User: The target is a probable chorismate pyruvate-lyase from Pseudomonadota, possibly just one domain, and the binder is a 69-residue minibinder.

Target: MQSLFGVHWQSSPPADIMPSSALYAWLVDPASLTEKVRSICHQDFSVEVIYHQNHPAPECALSELSIAPGTALLHREVLLCDGQTPLVFASSVLPVPALTGRFADIQNLGTRPLGHWLFAEPVLKRSSMRYVRLASSAALFARLKHLHLENASLPGRKTLFTGADYPFLVSEFFLPTLALRLED

Starting binder: MVLDELSEKNLKEYNEFIEAARKQFGDDFYVKVFRGEANGQEMLVFQIIKEEDGKPVPYGYIALPVKKN

Backbone model:
Amino acid sequence: MQSLFGVHWQSSPPADIMPSSALYAWLVDPASLTEKVRSICHQDFSVEVIYHQNHPAPECALSELSIAPGTALLHREVLLCDGQTPLVFASSVLPVPALTGRFADIQNLGTRPLGHWLFAEPVLKRSSMRYVRLASSAALFARLKHLHLENASLPGRKTLFTGADYPFLVSEFFLPTLALRLED
Amino acid sequence: MVLDELSEKNLKEYNEFIEAARKQFGDDFYVKVFRGEANGQEMLVFQIIKEEDGKPVPYGYIALPVKKN
């Protein structure tokens, strides 16, 4: 299955993650990751917006999002944080033609979490999750150099939300801080 | 030259993106660029491509606005 950034997503979590672990349980849990992160914050939960721009779709997005060449995407990257400690990196790609009606406010989301719309809308259905482990040097993490994640290997997951005019793609990567928190 | 269409700020961002790719792949990649539009803004999309088993595989991209209409 060809996907964004040449990543080969798998149907199961990374093999080095024990199925009995809290990390595994969080990776496979279809519930809102945003709400789960909020529930374990010691300080104030916050969303740090790294990137929020409309841009033309790269070639690798066309089949996965069922879009034609030239279709614009909203590309949004955020960190889900406990105070100043980032726990999750989320990268979302939403075809702009679908951001109408009930989804129009997503264009101006600010620091509000995208999961609110995704889990509150009964018309949206999520696909089965796919999983990966990526080195922190991967181009997907290019805007994260301020986190100093050198030599890290990040477990991640993606899903499609269908039911709008086009699918919404959401990818979430668990930062080392979250993995450590879940071990304790 | 397509890079002449970028502002100084965006050219810096492009150069940082390319340096990250060089750190990851050395010289074993090339850049494919195409032109598009989003929200009335003309943009250039630069894609990092690496040949694997004779096939082009994308490894990243950056989309940057053209500095004039």
């Amino acid at each position: 299955m060809q996907s964004l950034f040449g990543v080969h997503w798998q149907s199961s979590p990374p093999a080095d993650i024990m199925p009995s672990s809290a990390l595994y349980a969080w990776l496979v849990d279809p519930a809102s990751l945003t709400e789960k992160v909020r529930s374990i914050c010691h300080q104030d939960f916050s969303v740090e917006v790294i990137y929020h721009q409309n841009h033309p779709a790269p070639e690798c997005a066309l089949s996965e999002l069922s879009i034609a060449p030239g279709t614009a995407l909203l590309h949004r990257e955020v960190l889900l944080c406990d105070g100043q400690t980032p726990l999750v990196f989320a990268s979302s790609v939403l075809p702009v033609p679908a951001l109408t009606g009930r989804f129009a406010d997503i264009q101006n989301l600010g620091t509000r979490p995208l999961g609110h719309w995704l889990f509150a809308e009964p018309v949206l259905k999520r696909s089965s999750m796919r999983y990966v482990r990526l080195a922190s040097s991967a181009a997907l993490f290019a805007r994260l150099k301020h986190l100093h994640l050198e030599n890290a290997s990040l477990p991640g997951r993606k899903t499609l939300f269908t039911g709008a005019d086009y699918p919404f793609l959401v990818s979430e990567f668990f930062l080392p801080t979250l993995a450590l928190r879940l071990e304790d | 030259m397509v890079l002449d269409e970028l502002s100084e700020k965006n050219l810096k961002e492009y150069n940082e993106f390319i340096e990250a790719a060089r750190k990851q792949f050395g010289d074993d990649f090339y850049v494919k660029v195409f032109r598009g539009e989003a929200n009335g803004q003309e943009m250039l999309v630069f894609q990092i491509i690496k040949e694997e088993d004779g096939k082009p595989v994308p490894y990243g991209y950056i989309a940057l606005p053209v500095k004039k209409n």

Where is the site?

Expert: It centers on the target's stretch from Q53 to C60, along with H75, F5 and G6, and a patch including A138, A139, R143 and K145. The binder faces it with three strands and a helix. All structures and outcomes here are computed, and none has been checked by experiment.

User: With the start as the baseline, what about changing the binder's E to F at position 16, F to W at 34 and Y to I at 61?

Expert: E16 forms a salt bridge with target K145, F34 rests on target P58, and Y61 contacts target F5 and P58 and hydrogen-bonds to H55 and H75. Predicted affinity falls sharply, leaving no reliable binding arrangement. Losing both a charge pair and a well-placed ring may be responsible.

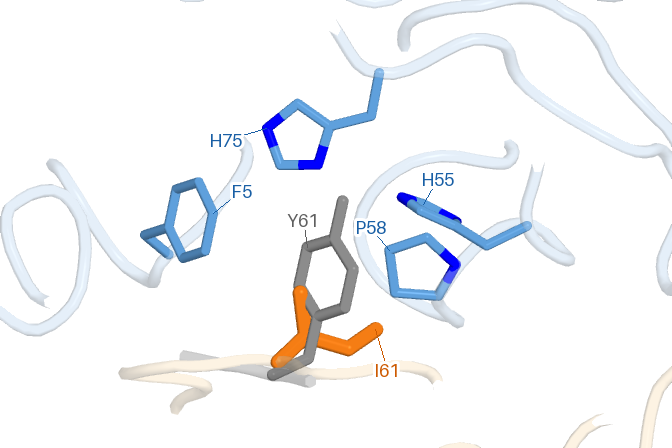
Y to I at 61 is overlaid on the baseline pose near target F5, H55, P58 and H75, with the old side chain gray, the new orange and target residues blue. Only one of the repeated predictions is pictured each time, with dashes for its possible hydrogen bonds; the description keeps to bonds found in a majority of the models.

User: And F to E at position 34, G to W at 36 and Q to K at 47?

Expert: F34 and Q47 both touch target P58, Q47 also hydrogen-bonds to the target's E59 backbone, and G36 grazes target P56. The mutant is computed to be highly unfavorable and cannot be placed with confidence. Tryptophan may crowd the space glycine leaves, though no change is isolated.

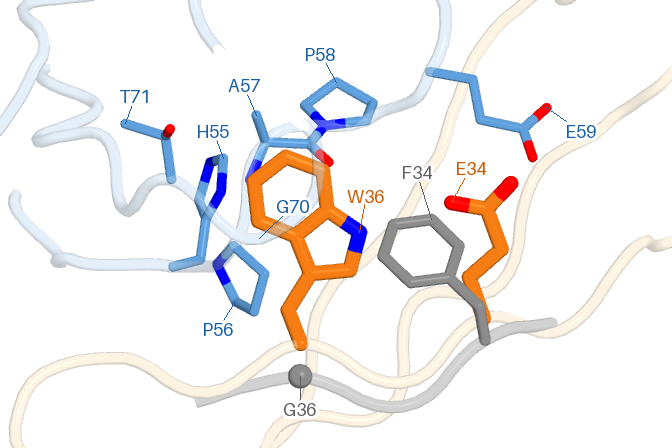
G to W at 36 and F to E at 34 are overlaid on the baseline pose near target P56, P58 and E59.

User: What about K to E at position 32 with V to A at 57?

Expert: K32 makes a salt bridge with target E59, while V57 brushes target G6. Predicted affinity falls steeply, and the pose becomes uncertain. Turning an attraction into a repulsion is a plausible cause.

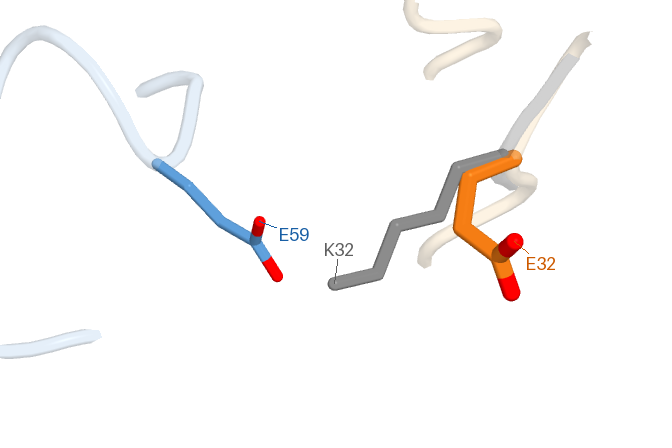
K to E at 32 is overlaid on the baseline pose beside target E59.

User: M to W at position 43?

Expert: M43, on the second strand, lies against target H55 and P56. Predicted affinity rises, and this mutant becomes the baseline. W43 keeps those contacts and reaches target Q53, while binder P58 picks up target Q2. The broad indole ring probably covers the target's strand more fully than methionine.

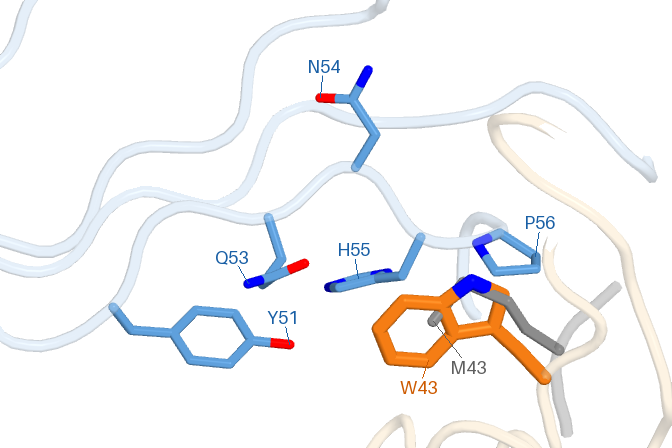
M to W at 43 is shown with target Q53, H55 and P56.

User: F to H at position 34, E to M at 37 and A to S at 63?

Expert: F34 contacts target P58, E37 skims target P56, and A63 sits against target H55. The combination is computed to be unfavorable. H34 hydrogen-bonds to the target's A57 backbone and S63 to target H55, but binder Y61 loses its bond to target H75. The new bonds may not repay the cost of taking polar groups out of water.

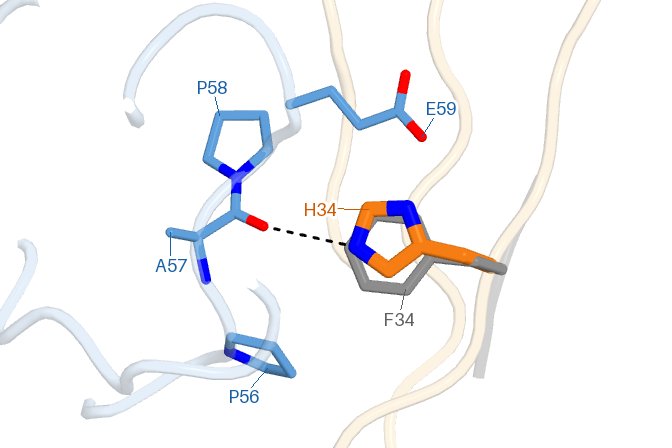
F to H at 34 is shown with target A57 and P58.

User: F to Y at position 25?

Expert: F25, in the helix, has no lasting contact with the target. Predicted affinity holds about level, so the baseline stays. Y25 makes none either, which probably leaves its hydroxyl little to contribute.

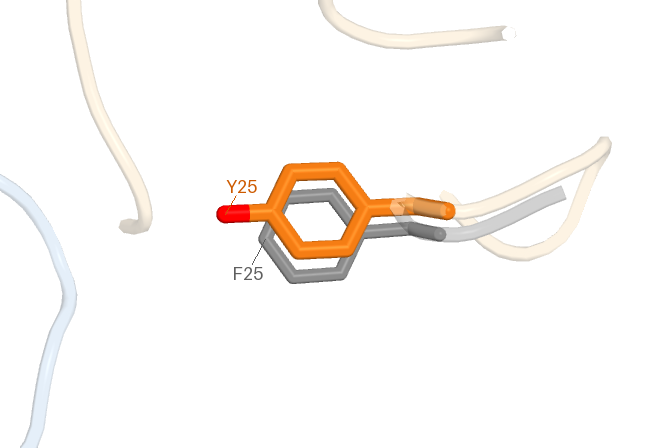
F to Y at 25 is shown, with no target residue near enough to draw.

User: E to R at position 37, Q to D at 47 and I to E at 62?

Expert: E37 and I62 only graze target P56 and R143 respectively, while Q47 touches target P58 and bonds to the E59 backbone. Here predicted affinity falls. D47 keeps that bond but brings negative charge close to target E59. E62 pairs with target R143 as binder E13 loses that partner, so the salt bridge seems merely traded.

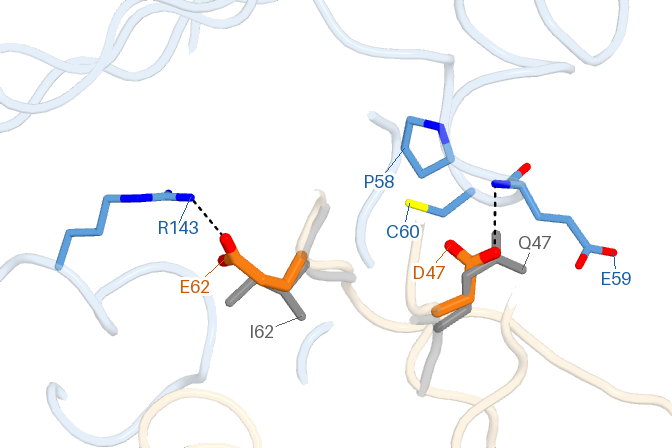
Q to D at 47 and I to E at 62 are shown with target P58, E59 and R143.

User: F to E at position 34, Q to N at 47 and Y to F at 61?

Expert: All three old residues touch target P58. Q47 also bonds to the target's E59 backbone, and Y61 contacts target H55 and bonds to H75. This mutant is computed to be favorable and is the new baseline. N47 retains the backbone bond, and F61 nestles among target H55, P58, C60 and H75. Binder W43 and Y59 gain hydrogen bonds to the target's backbone at N54 and G6. A closer overall fit may outweigh placing E34 near the like-charged target E59, but no single change can take the credit.

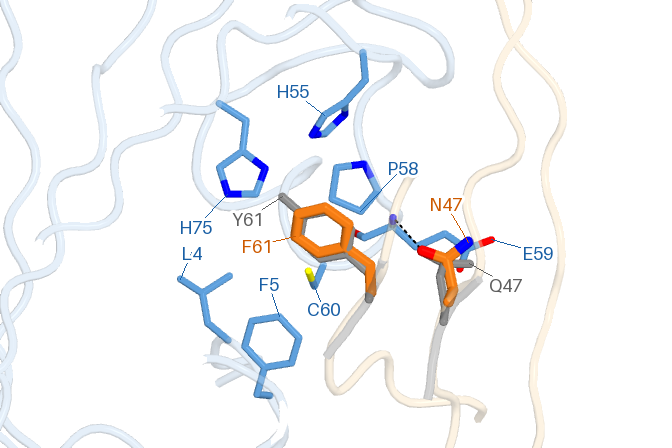
Y to F at 61 and Q to N at 47 are shown with target H55, P58, E59, C60 and H75.

User: F to Y at position 25, G to M at 60 and F to H at 61?

Expert: F25 now brushes target F5 and G6, G60 brushes target C60, and F61 fills the hollow between target H55 and C60. Predicted affinity falls a long way. H61 touches only target F5 and P58, and the binder's helix loses contacts with target A139 and R143. Histidine may be too polar here, and M60, which grazes target A139, may displace the helix.

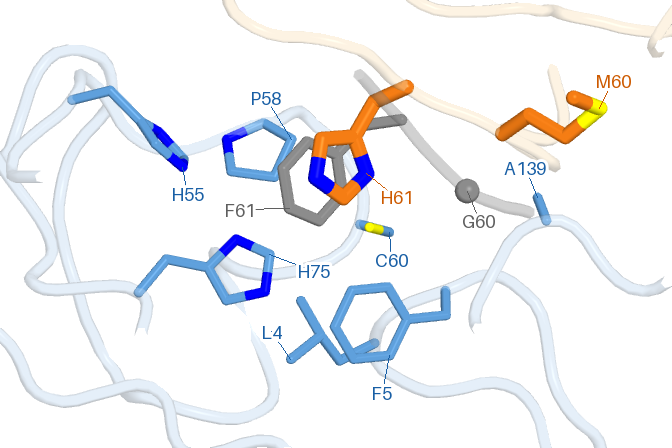
F to H at 61 and G to M at 60 are shown with target F5, H55, P58, C60 and A139.

User: Y to L at position 59?

Expert: Y59 leans on target G6, and their backbones hydrogen-bond. There is little change in predicted affinity, and the baseline stands. L59 loses the packing but keeps the bond, suggesting the backbone matters more than the ring.

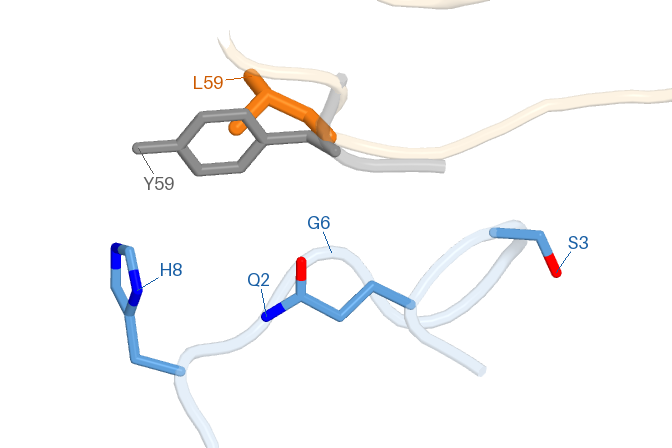
Y to L at 59 is shown with target Q2, S3 and G6.

User: A to S at position 20, A to K at 38 and V to T at 45?

Expert: A20 meets target A139, A38 meets target N54 and H55, and V45 meets target P56 and P58. The result is computed to be strongly unfavorable, with no dependable pose. These close contacts probably suit small nonpolar groups better than hydroxyls or a long lysine.

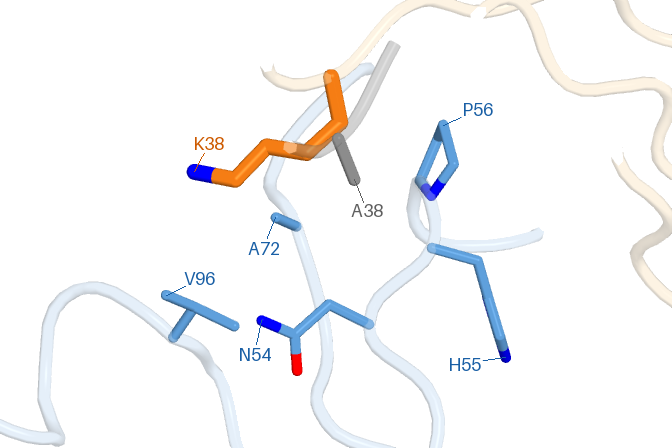
A to K at 38 is shown with target N54, H55 and P56.

User: F to L at position 17 and N to R at 47?

Expert: F17 rests on target A139, and N47 bonds to the target's E59 backbone. Predicted affinity falls heavily. R47 gains a salt bridge with target E59, and binder E34 takes over the backbone bond. L17 still reaches target A139, but binder A20 and Q24 lose their hold on that loop. The helix's weakened grip may outweigh the new charge pair.

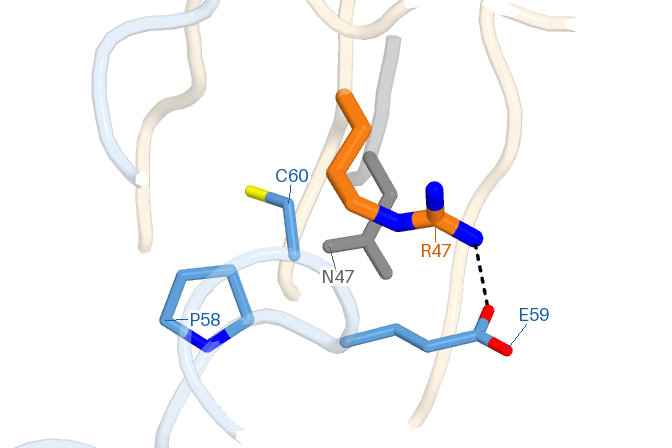
N to R at 47 is shown with target P58, E59 and C60.

User: E to K at position 16, V to A at 45 and F to D at 61?

Expert: E16 pairs with target K145, while V45 and F61 together cover target H55, P56 and P58. The mutant is computed to be very unfavorable, and its placement is unresolved. Likely costs include repulsion from target K145, lost packing and an acid in a largely nonpolar hollow.

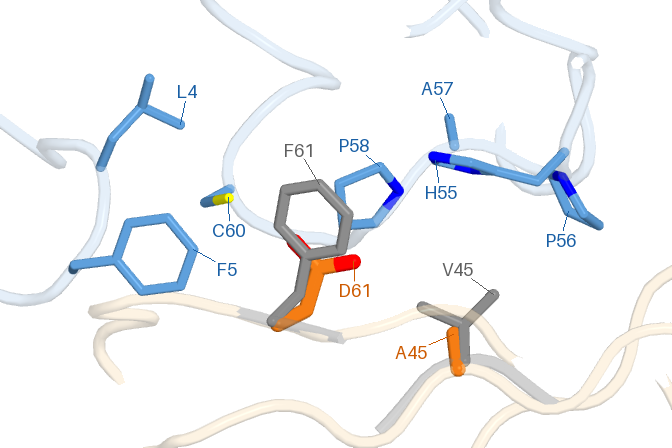
F to D at 61 and V to A at 45 are overlaid on the baseline pose near target H55, P56 and P58.

User: K to L at position 32?

Expert: K32 lies along target E59 in a salt bridge. Predicted affinity is essentially unchanged, so the baseline remains. L32 hardly reaches that glutamate, so the bridge appears dispensable. The earlier mutant with E32 may have suffered more from repulsion, or from its other change.

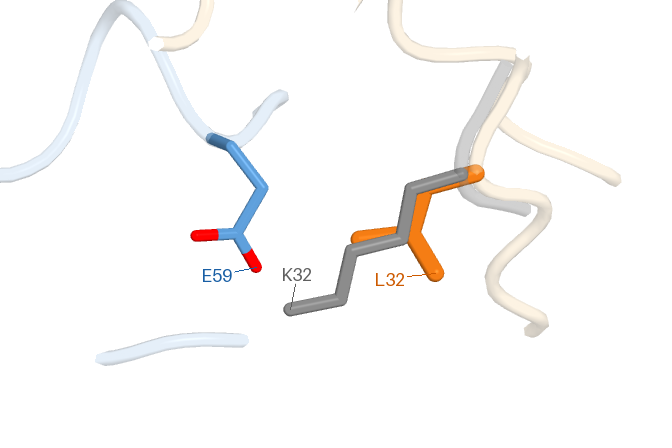
K to L at 32 is shown beside target E59.

User: N to F at position 47, Y to D at 59 and G to A at 60?

Expert: N47 and Y59 bond to the target's backbone at E59 and G6, and G60 skims target C60. Predicted affinity falls drastically, and no convincing pose emerges. Phenylalanine cannot replace asparagine's side-chain hydrogen bond, which may be part of the reason.

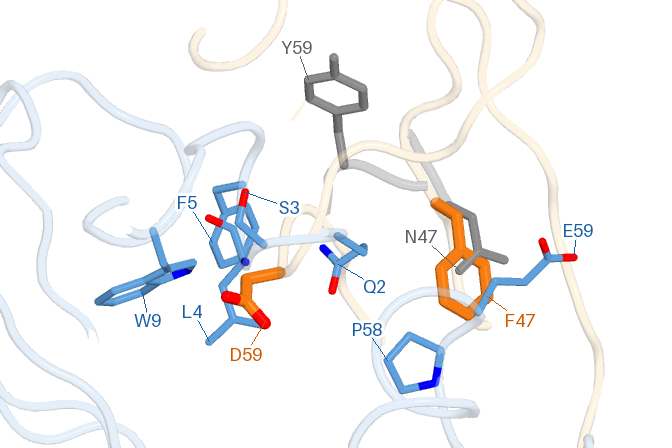
Y to D at 59 and N to F at 47 are overlaid on the baseline pose near target F5, P58 and E59.

User: W to M at position 43 and V to F at 45?

Expert: W43 spans target Q53 to P56, and V45 sits on target P56 and P58. This pair is computed to be severely unfavorable, with the pose in doubt. Since the starting binder docks with M43, crowding by F45 probably adds to the loss of tryptophan.

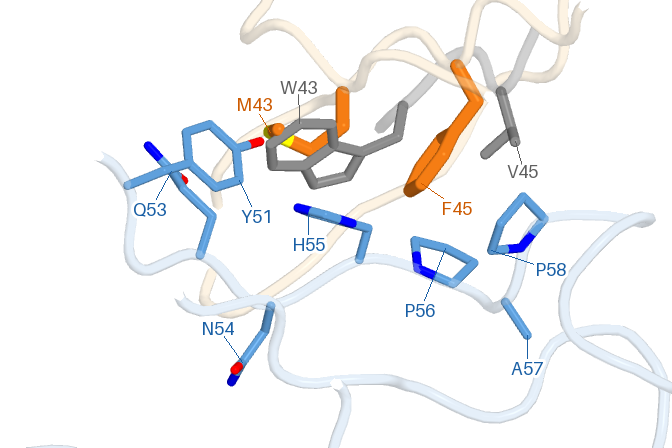
W to M at 43 and V to F at 45 are shown with target Q53, H55, P56 and P58.

User: E to Y at position 13, A to F at 20 and Y to L at 59?

Expert: E13 pairs with target R143, A20 touches target A139, and Y59 bonds to target G6. For this mutant, predicted affinity falls. Y13 finds no stable partner, F20 meets target F141 instead, and binder F17 and Q24 come off the target's A139 loop. L59 loses the backbone bond this time, but it is neutral alone, so the helix changes are the likelier cause.

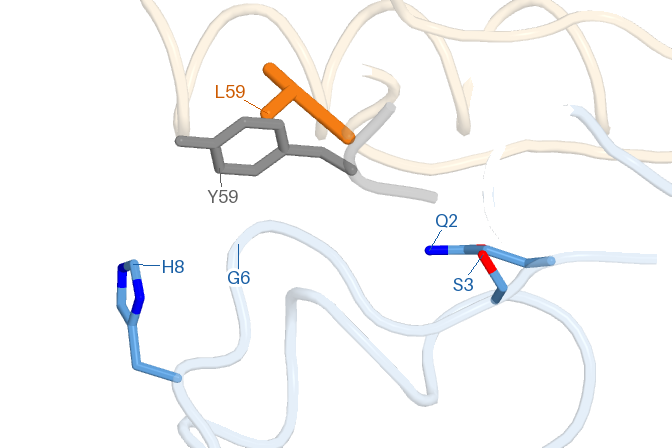
Y to L at 59 is shown with target Q2, S3 and G6.

User: F to Y at position 25 and G to D at 60?

Expert: F25 lightly touches target F5 and G6, and G60 does the same at target C60. Predicted affinity rises, and both changes are kept. Y25 settles on target G6, D60 on target F5, and binder N39 bonds to target N54, although binder F61 loses contact with target H75. Better coverage of the target's N-terminal loop may explain the gain. Y25 alone is neutral on an earlier baseline, but D60 is never tested separately.

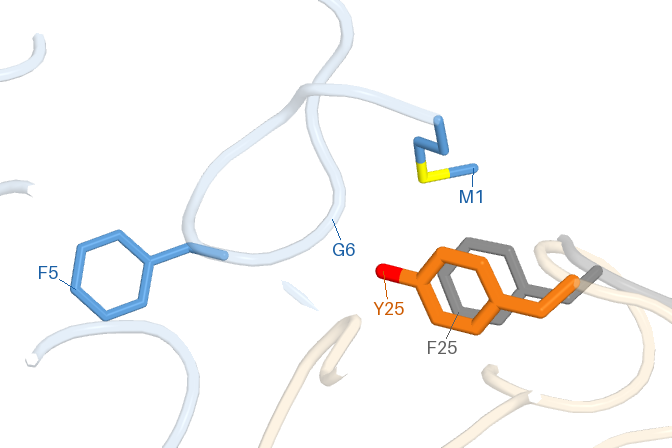
F to Y at 25 is shown with target M1, F5 and G6.

User: Which design is best overall, and what does this target want?

Expert: That last mutant, whose predicted affinity is far above the start's and whose modelled interface is confident. It carries Y25, E34, W43, N47, D60 and F61.

Final binder: MVLDELSEKNLKEYNEFIEAARKQYGDDFYVKVERGEANGQEWLVFNIIKEEDGKPVPYDFIALPVKKN

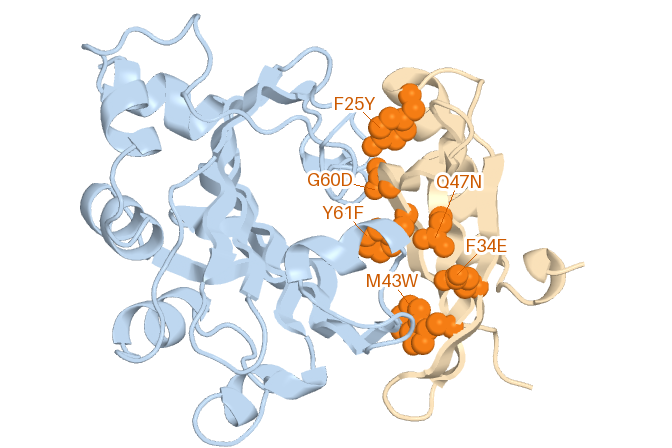
The final complex shows the target in pale blue, the binder in pale orange and the changed side chains as orange spheres.

The predictions favor nonpolar cover over the target's H55, P56 and P58: tryptophan at binder position 43, the best-isolated gain, phenylalanine at 61, and compact residues at 38, 45 and 63. They favor a neutral amide at 47 bonding to the target's E59 backbone, and Y25 with D60 against the target's N-terminal loop. On the binder's helix, they favor acids at 13 and 16 facing target R143 and K145, with F17, a small A20 and Q24 against the A139 loop. Binder positions 32 and 59 each tolerate leucine.

The predictions disfavor mutants with bulk at binder positions 20, 36, 38 or 45, charge at 47, histidine or aspartate at 61, or reversed charges at 16 or 32, though these changes all come in combinations. An added salt bridge or hydrogen bond is not expected to help when existing contacts are lost along the way.